The binder covered a patch near the C-terminus of a bacterial BrnT family toxin, made up of a short helix, the loops at either end and a few neighbouring strand residues. The helix presented a largely polar face, while the strands contributed isoleucine side chains.

The target sequence was: MALEFEWDENKATANYQKHGISFDEAKTVFNDPFSLTIADPQHSLDEDRYIDIGLSAKGRILVIVYTERKSKIRIISCRQATAREQSTYEQQ

The starting binder was this antibody Fv: VH: QVQLVQSGAEVKKPGASVKVSCKAFGYSFTNHAIHWVRQAPGQGLEWVGWINTKRGSTNYAQKFQGRVTMTRDTSISTAYMELSRLRSDDTAVYYCAREDFYEDPEDIWGQGTMVTVSS VL: DIQMTQSPSSVSASVGDRVTIACRASESIDSALNWYQQRPGKAPQLLIYAASRLQSGVPSRFSGSGSGTDFTLTINSLQPEDFATYYCQQDYKYPNTFGGGTKLEIK

Backbone model:
């Protein structure tokens, strides 16, 4: 069953300018069977937020902030994993 | 109880090598990377390097590249740091520290191993 | 390598004071900034990770803020046990460099 994605295009553009990662690449992390998912309760006042750490189709480890909305994944931001986060992913 | 226990203090002459051990207790050793950090007397903290305990891959600070080797023996849950061609300015306390998971950090450090390099 | 600059190098303060310690990175590290406390003769202890998240068991009088290159540790209402040396550290890229430290002394 294929996942469906959505995002704000202005946020996607700003994210690319800041981090050099497109949301089209970010969504490929959700195909990584070894990705790590972390609840983000600090930012879950309006809706539950999650953080995924995983391998993109371009072979880099990304950190994706997202919510779930009506069976869709709404991508909020993405960036390349830090050394700490990459080590956590690789140590699993 | 989760802990890291390091080998005892060492006194070495310039040009020698030292191998410090760091034995893990109370957790699955291969689930957590190990960092090595040193501190010269009266000085700040200096990152030496890191080892993936499951795969054995390493990353060393450039300053130590070619002189440091980090290894582990998963059968006895022990990480090692070997530093060769010792100089007097390698005198420091050497710590091992467990890298914690993002969502549940426990901040586990060894007790430190004093390495003294003197003629 | 990412250079981490702490200021001040030392501060003298009284119990009950508010203290602010700054840490600046030579390039953006996003929020990949940790704060450690070290008491004499002891291993460092993690206070704050990811710039602003308190480690379990750390009192709420400690707080961290900042992103990018400029970061701050704030200690509200100092207690006797807070007199120690404080280090920032980035874990954005290897090597995971530390700041030079800030020694907090009792006035």
């Amino acid at each position: 069953m294929a996942l469906e994605f959505e995002w704000d295009e202005n946020k996607a553009t700003a994210n690319y300018q800041k981090h050099g990662i497109s949301f089209d690449e970010a969504k490929t992390v959700f195909n990584d069977p070894f990705s790590l998912t972390i609840a983000d309760p600090q930012h879950s006042l309006d809706e539950d937020r999650y953080i995924d750490i995983g391998l993109s189709a371009k072979g880099r480890i990304l950190v994706i902030v997202y919510t779930e909305r009506k069976s869709k994944i709404r991508i909020i931001s993405c960036r390349q994993a830090t050394a700490r986060e990459q080590s956590t992913y690789e140590q699993q | 109880q989760v802990q890291l226990v390091q080998s005892g203090a060492e006194v070495k002459k310039p040009g020698a090598s030292v191998k410090v051990s760091c034995k893990a207790f109370g957790y699955s050793f291969t689930n957590h990377a190990i960092h090595w950090v040193r501190q010269a007397p009266g000085q700040g903290l200096e990152w030496v390097g890191w080892i993936n305990t499951k795969r054995g891959s390493t990353n060393y600070a450039q300053k130590f590249q070619g002189r440091v080797t980090m290894t582990r023996d998963t059968s006895i849950s022990t990480a090692y740091m070997e530093l060769s061609r010792l100089r007097s300015d390698d005198t420091a306390v050497y710590y091992c520290a467990r890298e914690d998971f993002y969502e549940d950090p426990e901040d586990i450090w060894g007790q430190g191993t004093m390495v003294t390099v003197s003629s | 390598d990412i250079q981490m600059t702490q200021s001040p190098s030392s501060v003298s303060a009284s119990v009950g004071d508010r203290v602010t310690i700054a840490c600046r990175a030579s390039e953006s590290i996003d929020s990949a900034l940790n704060w450690y406390q070290q008491r004499p003769g002891k291993a460092p202890q993690l206070l704050i990770y990811a710039a602003s998240r308190l480690q379990s068991g750390v009192p709420s009088r400690f707080s961290g803020s900042g992103s990018g290159t400029d970061f701050t540790l704030t200690i509200n209402s100092l207690q006797p046990e807070d007199f120690a040396t404080y280090y920032c550290q980035q874990d954005y890229k290897y090597p995971n460099t530390f700041g030079g430290g800030t020694k907090l002394e009792i006035k």

Every structure and every effect on binding described here came from computation rather than measurement. Residues were numbered sequentially along each chain, not by an antibody convention. Each candidate was made from, and compared with, the best design up to that point, called the parent sequence.

## Candidate 1

The first candidate carried two light-chain mutations, R to N at position 53 and D to Q at position 91. R53 had only grazed target D40. D91 had formed backbone hydrogen bonds with target A83 and R84, and lay against that arginine in a salt bridge.

The pair was expected to reduce affinity and was dropped. No reliable binding geometry emerged. Losing the salt bridge was a plausible cause, though the two mutations could not be separated.

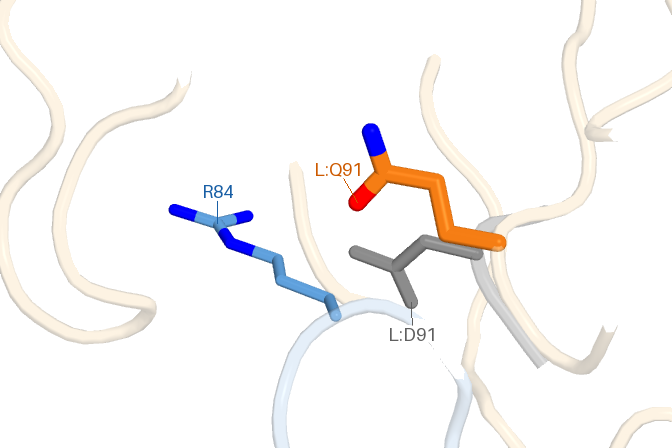
Light-chain D to Q at position 91 beside target R84, with the old side chain gray, the new one orange and the target blue. The close-ups each come from a single predicted structure, whose polar contacts are dashed; a bond that most other predictions lack is treated as absent in the text.

## Candidate 2

Next came N to S at heavy-chain position 31, in CDR-H1, where the asparagine had brushed target Q91.

This was expected to enhance affinity, and S31 joined the parent sequence. The serine touched target Q91 just as lightly, so the contacts did not explain the gain.

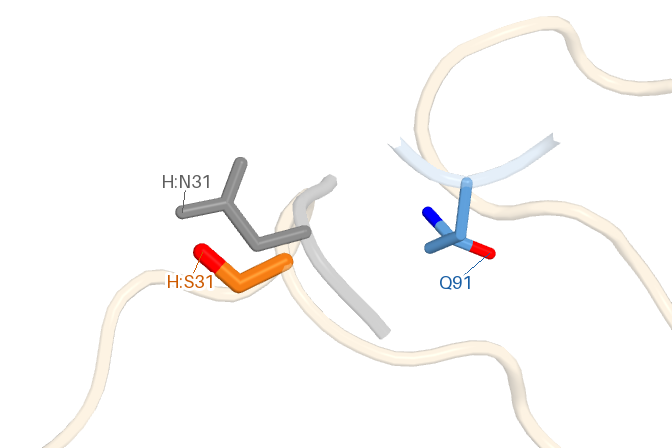
Heavy-chain N to S at position 31, near target Q91.

## Candidate 3

Two neighbours in heavy-chain CDR-H3 changed together: F to L at position 101 and Y to T at position 102. F101 had rested against target I53 and T88, while Y102 had just reached that same threonine.

A large reduction in affinity was expected, so the parent sequence stayed. The complex could not be modelled with confidence. Removing two adjacent rings probably left the loop too little surface to fit against the target.

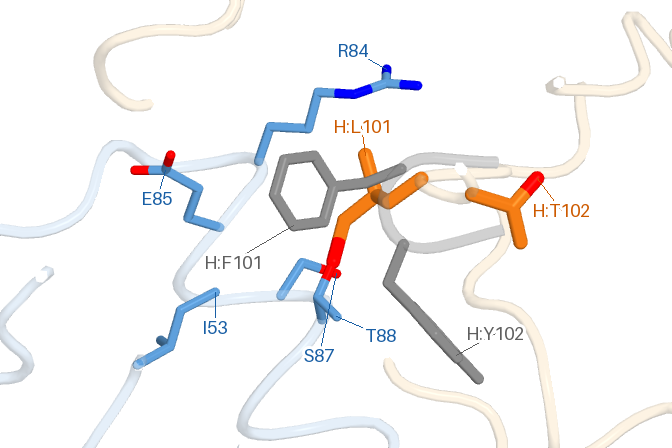
Heavy-chain F to L at position 101 and Y to T at position 102, with target I53, R84, E85, S87 and T88.

## Candidate 4

This candidate made one mutation, D to H at light-chain position 91, replacing the aspartate that had paired with target R84.

Affinity was expected to fall sharply, and the aspartate was retained. No dependable placement of the binder was found. Histidine is bulkier and usually neutral, so it presumably could not stand in as the arginine's charged partner.

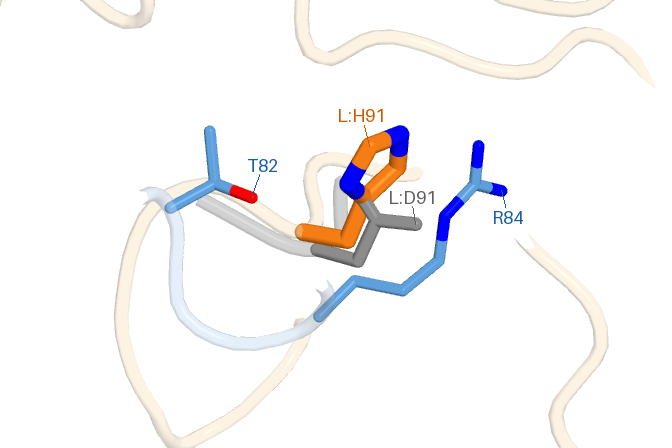
Light-chain D to H at position 91, beside target T82 and R84.

## Candidate 5

Here N to K at heavy-chain position 52 accompanied K to V at light-chain position 93. N52 had hydrogen-bonded to the backbone of target E90, and K93 had skimmed target A83.

Together they were expected to reduce affinity greatly, and neither was kept. The model gave no trustworthy complex. A long lysine may have been unable to reproduce the asparagine's close hydrogen bond, but the valine could also have contributed.

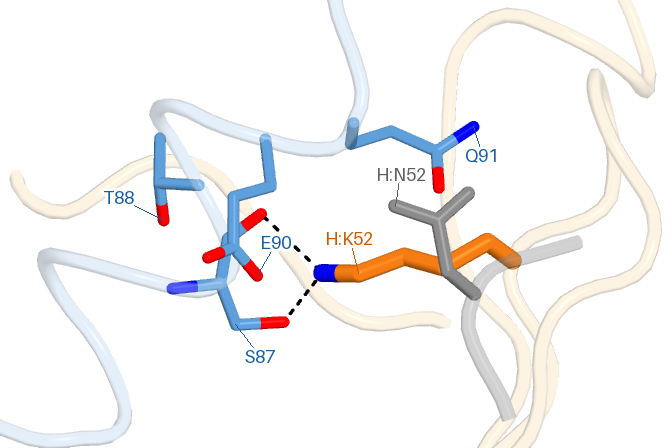
Heavy-chain N to K at position 52, among target S87, T88, E90 and Q91.

## Candidate 6

The mutation was D to W at heavy-chain position 100, in CDR-H3. The aspartate had hydrogen-bonded to target R84 through its own backbone.

This was expected to enhance affinity greatly, and W100 was carried forward. The tryptophan kept the backbone bond and also lay against target R84. Nearby, heavy-chain Y102 gained a hydrogen bond to target E85, and heavy-chain E103 settled against target I38. Arginine offers a flat surface as well as a charge, and the broad indole probably exploited that surface while helping to seat the loop.

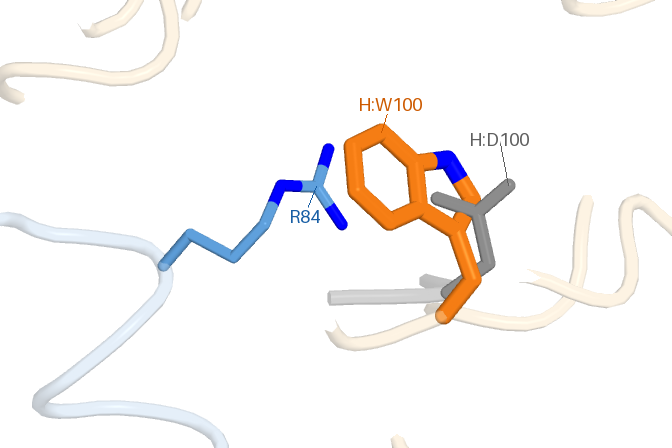
Heavy-chain D to W at position 100, next to target R84.

## Candidate 7

Heavy-chain CDR-H2 received W to H at position 50 and R to K at position 55. W50 had leaned on target S87 and hydrogen-bonded to it, while R55 had bonded to the backbone of target E90 and Q92.

The combination was expected to enhance affinity and became the parent sequence. H50 scarcely reached target S87, and K55 kept only the bond to target E90. These diminished contacts did not account for the improvement, and neither mutation could be credited alone.

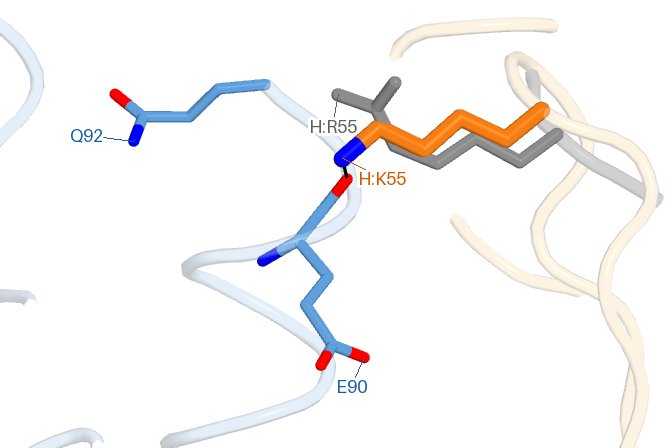
Heavy-chain R to K at position 55, with target E90 and Q92.

## Candidate 8

This candidate combined W to Y at heavy-chain position 100 with K to D at light-chain position 93. W100 had held target R84 by packing and a backbone hydrogen bond; K93 had made marginal contact with target A83.

Reduced affinity was expected, and both were set aside. Y100 still lay against the arginine but lost the hydrogen bond, while D93 remained peripheral. Heavy-chain F101 came away from target I53, R84 and E85, although heavy-chain E99 and Y102 gained packing. The smaller ring may have let the loop shift, but the light-chain charge reversal could also have mattered.

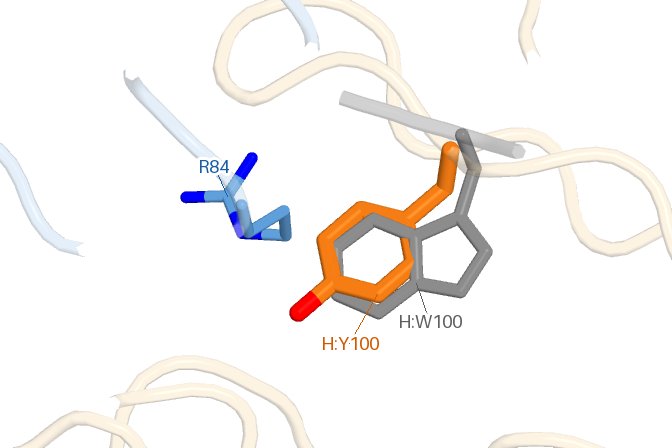
Heavy-chain W to Y at position 100, beside target R84.

## Candidate 9

The heavy-chain mutations were T to A at position 30 and K to R at position 54. The backbone of T30 had hydrogen-bonded to target Q91, and K54 had lain along target Q92.

Affinity was expected to stay about the same, so the parent sequence stood. A30 kept the bond, which needed no particular side chain. R54 added hydrogen bonds to the backbone of target Q91 and Q92, perhaps worth little at the end of a chain, where water competes readily.

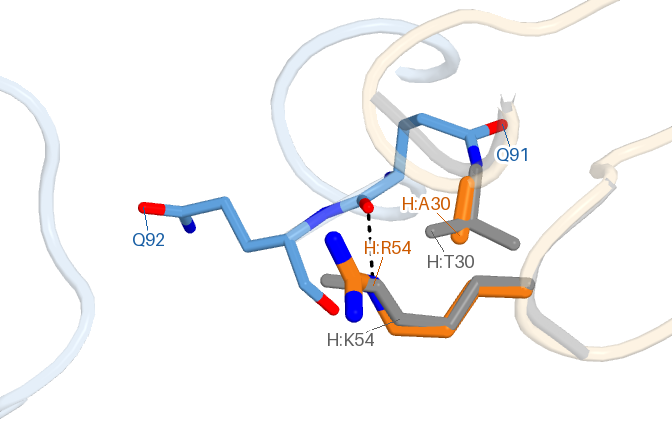
Heavy-chain K to R at position 54 and T to A at position 30, near target Q91 and Q92.

## Candidate 10

D to N at light-chain position 91 exchanged an acid for an amide of similar shape. The aspartate had made a salt bridge to target R84 and backbone bonds to target A83 and R84.

The mutation was expected to reduce affinity steeply and was discarded. N91 kept its packing and backbone bond with the arginine, but lost the salt bridge and the bond to target A83. Heavy-chain E99 formed its own salt bridge to target R84, while heavy-chain F101 lost its packing against target I38, I53 and R84. A negative charge apparently mattered at this exact location.

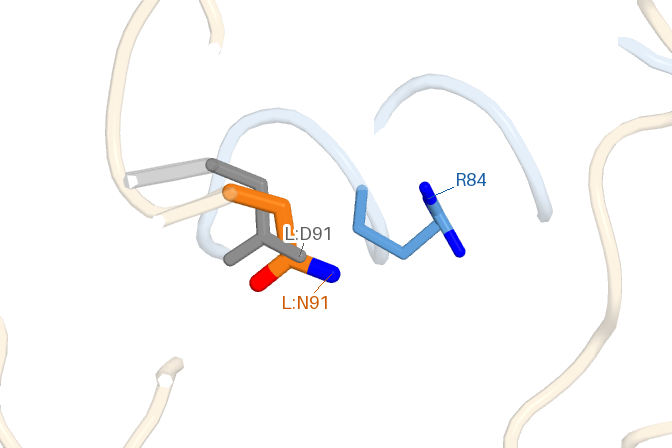
Light-chain D to N at position 91, with target R84.

## Candidate 11

In CDR-L3, Y to W at light-chain position 94 enlarged a ring that had rested on target A83.

Little change in affinity was expected, and the tyrosine stayed. W94 reached both target A83 and S87, and heavy-chain H50 gained a hydrogen bond to that serine. Either ring seemed adequate here, since the added contacts brought no clear benefit.

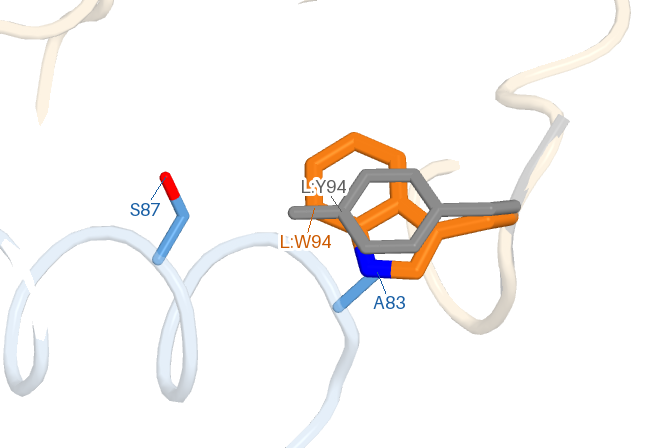
Light-chain Y to W at position 94, near target A83 and S87.

## Candidate 12

K to R at heavy-chain position 55 was paired with Y to F at light-chain position 92. K55 had bonded to the backbone of target E90. Y92 had covered target T82 and shared a backbone hydrogen bond with target A83.

The pair was expected to leave affinity essentially unchanged and was not adopted. R55 regained its bond to target Q92, and F92 preserved the tyrosine's contacts, suggesting that the hydroxyl was dispensable.

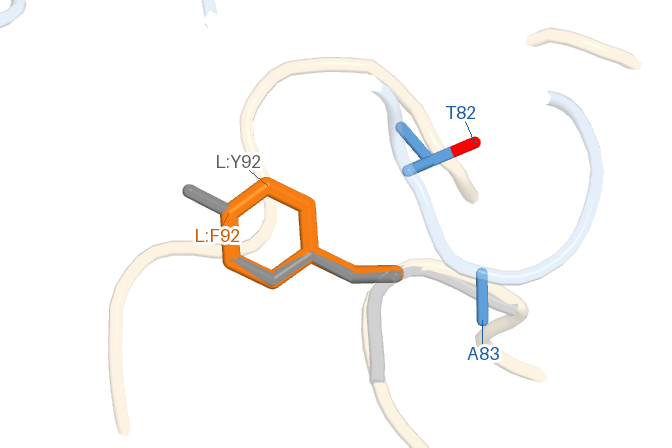
Light-chain Y to F at position 92, beside target T82 and A83.

## Candidate 13

Two heavy-chain mutations followed, T to R at position 53 and F to L at position 101. T53 had hydrogen-bonded to target Q91 through both backbone and side chain. F101 by now nestled among target I38, I53, R84, E85 and T88.

Affinity was expected to be greatly reduced, and the parent sequence was kept. The binder's position could not be predicted reliably. Arginine may have crowded target Q91, and leucine may have underfilled the ring's site; neither was tested alone.

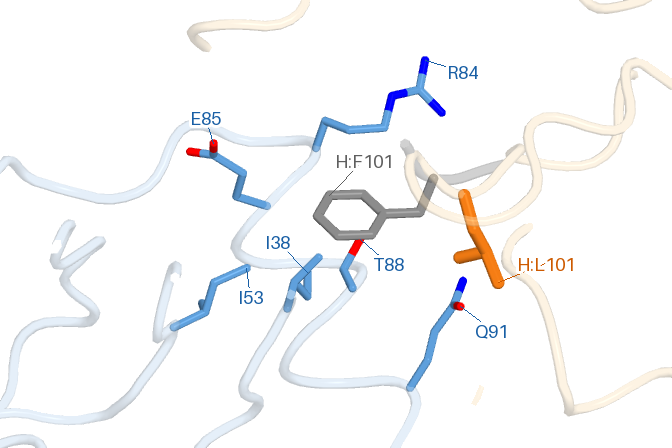
Heavy-chain F to L at position 101, with target I38, I53, R84, E85, T88 and Q91.

## Candidate 14

This candidate carried heavy-chain H to Y at position 50 and F to H at position 101. H50 had hardly met target S87, whereas F101 had spanned the target's helix and strand isoleucines.

The mutations were expected to reduce affinity and were left behind. Y50 only brushed target S87 and E90, and H101 packed against target T88 alone. Heavy-chain Y102 lost its bond to target E85 and light-chain Y92 its packing on target T82, although light-chain Y94 gained a bond to target A83. The smaller, polar ring probably suited the isoleucines poorly.

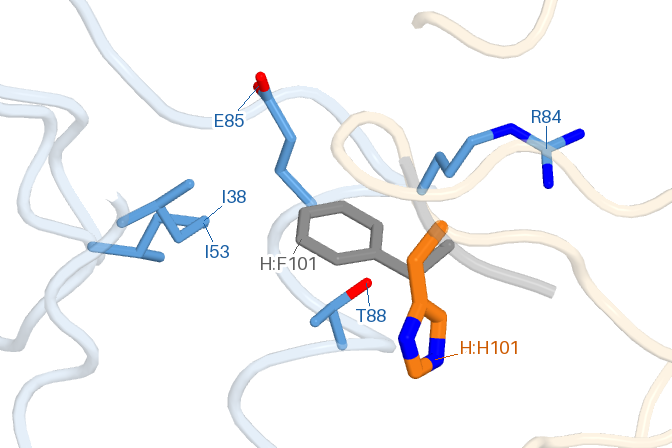
Heavy-chain F to H at position 101, among target I38, I53, R84, E85 and T88.

## Candidate 15

Heavy-chain K to F at position 54 came with heavy-chain W to Y at position 100. K54 had rested along target Q92, and W100 had covered and hydrogen-bonded to target R84.

A large loss of affinity was expected, so neither was retained. Both new rings kept the packing, but Y100 again lacked the backbone bond. Heavy-chain A33 and K55 lost their bonds to target Q91 and E90, respectively. New contacts from heavy-chain N52, E99 and Y102 evidently did not compensate, and the pair may have unsettled both ends of the helix site.

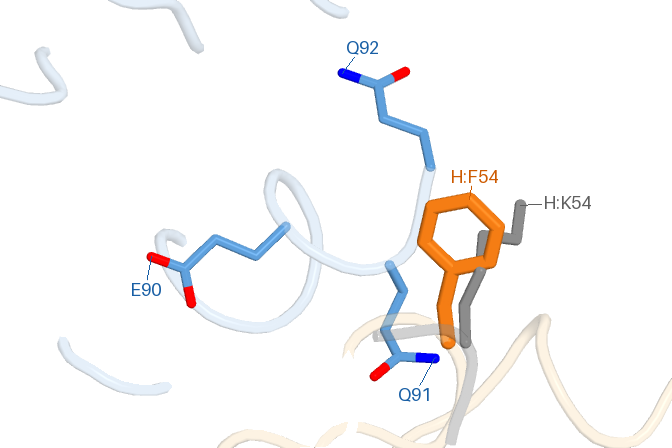
Heavy-chain K to F at position 54, near target E90, Q91 and Q92.

## The overall picture

The best design was candidate 7, with four heavy-chain mutations: N to S at position 31, W to H at position 50, R to K at position 55 and D to W at position 100. Together they were expected to enhance affinity greatly over the start, and the interface was predicted with confidence.

Its sequence was: VH: QVQLVQSGAEVKKPGASVKVSCKAFGYSFTSHAIHWVRQAPGQGLEWVGHINTKKGSTNYAQKFQGRVTMTRDTSISTAYMELSRLRSDDTAVYYCAREWFYEDPEDIWGQGTMVTVSS VL: DIQMTQSPSSVSASVGDRVTIACRASESIDSALNWYQQRPGKAPQLLIYAASRLQSGVPSRFSGSGSGTDFTLTINSLQPEDFATYYCQQDYKYPNTFGGGTKLEIK

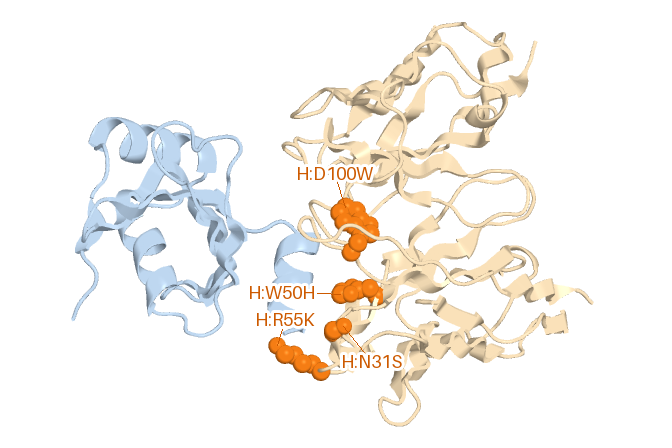
The whole final complex, with the target pale blue, the binder pale orange and the side chains that differed from the start as orange spheres.

Above all, the predictions favored surrounding target R84 with an aspartate at light-chain position 91 for its charge and a tryptophan at heavy-chain position 100 for its surface. They favored a phenylalanine at heavy-chain position 101 to bridge the helix and the strand isoleucines. Short, polar heavy-chain N52 and T53 held target E90 and Q91, although the evidence for these and for F101 came from paired mutations. Aromatic rings at light-chain positions 92 and 94 covered target T82 and A83, with some freedom in the choice of ring.

The predictions argued against neutralizing light-chain D91, shrinking the rings at heavy-chain positions 100 and 101, or placing long, positive side chains at heavy-chain positions 52 and 53. Extra hydrogen bonds to the target's last residues brought no clear predicted reward.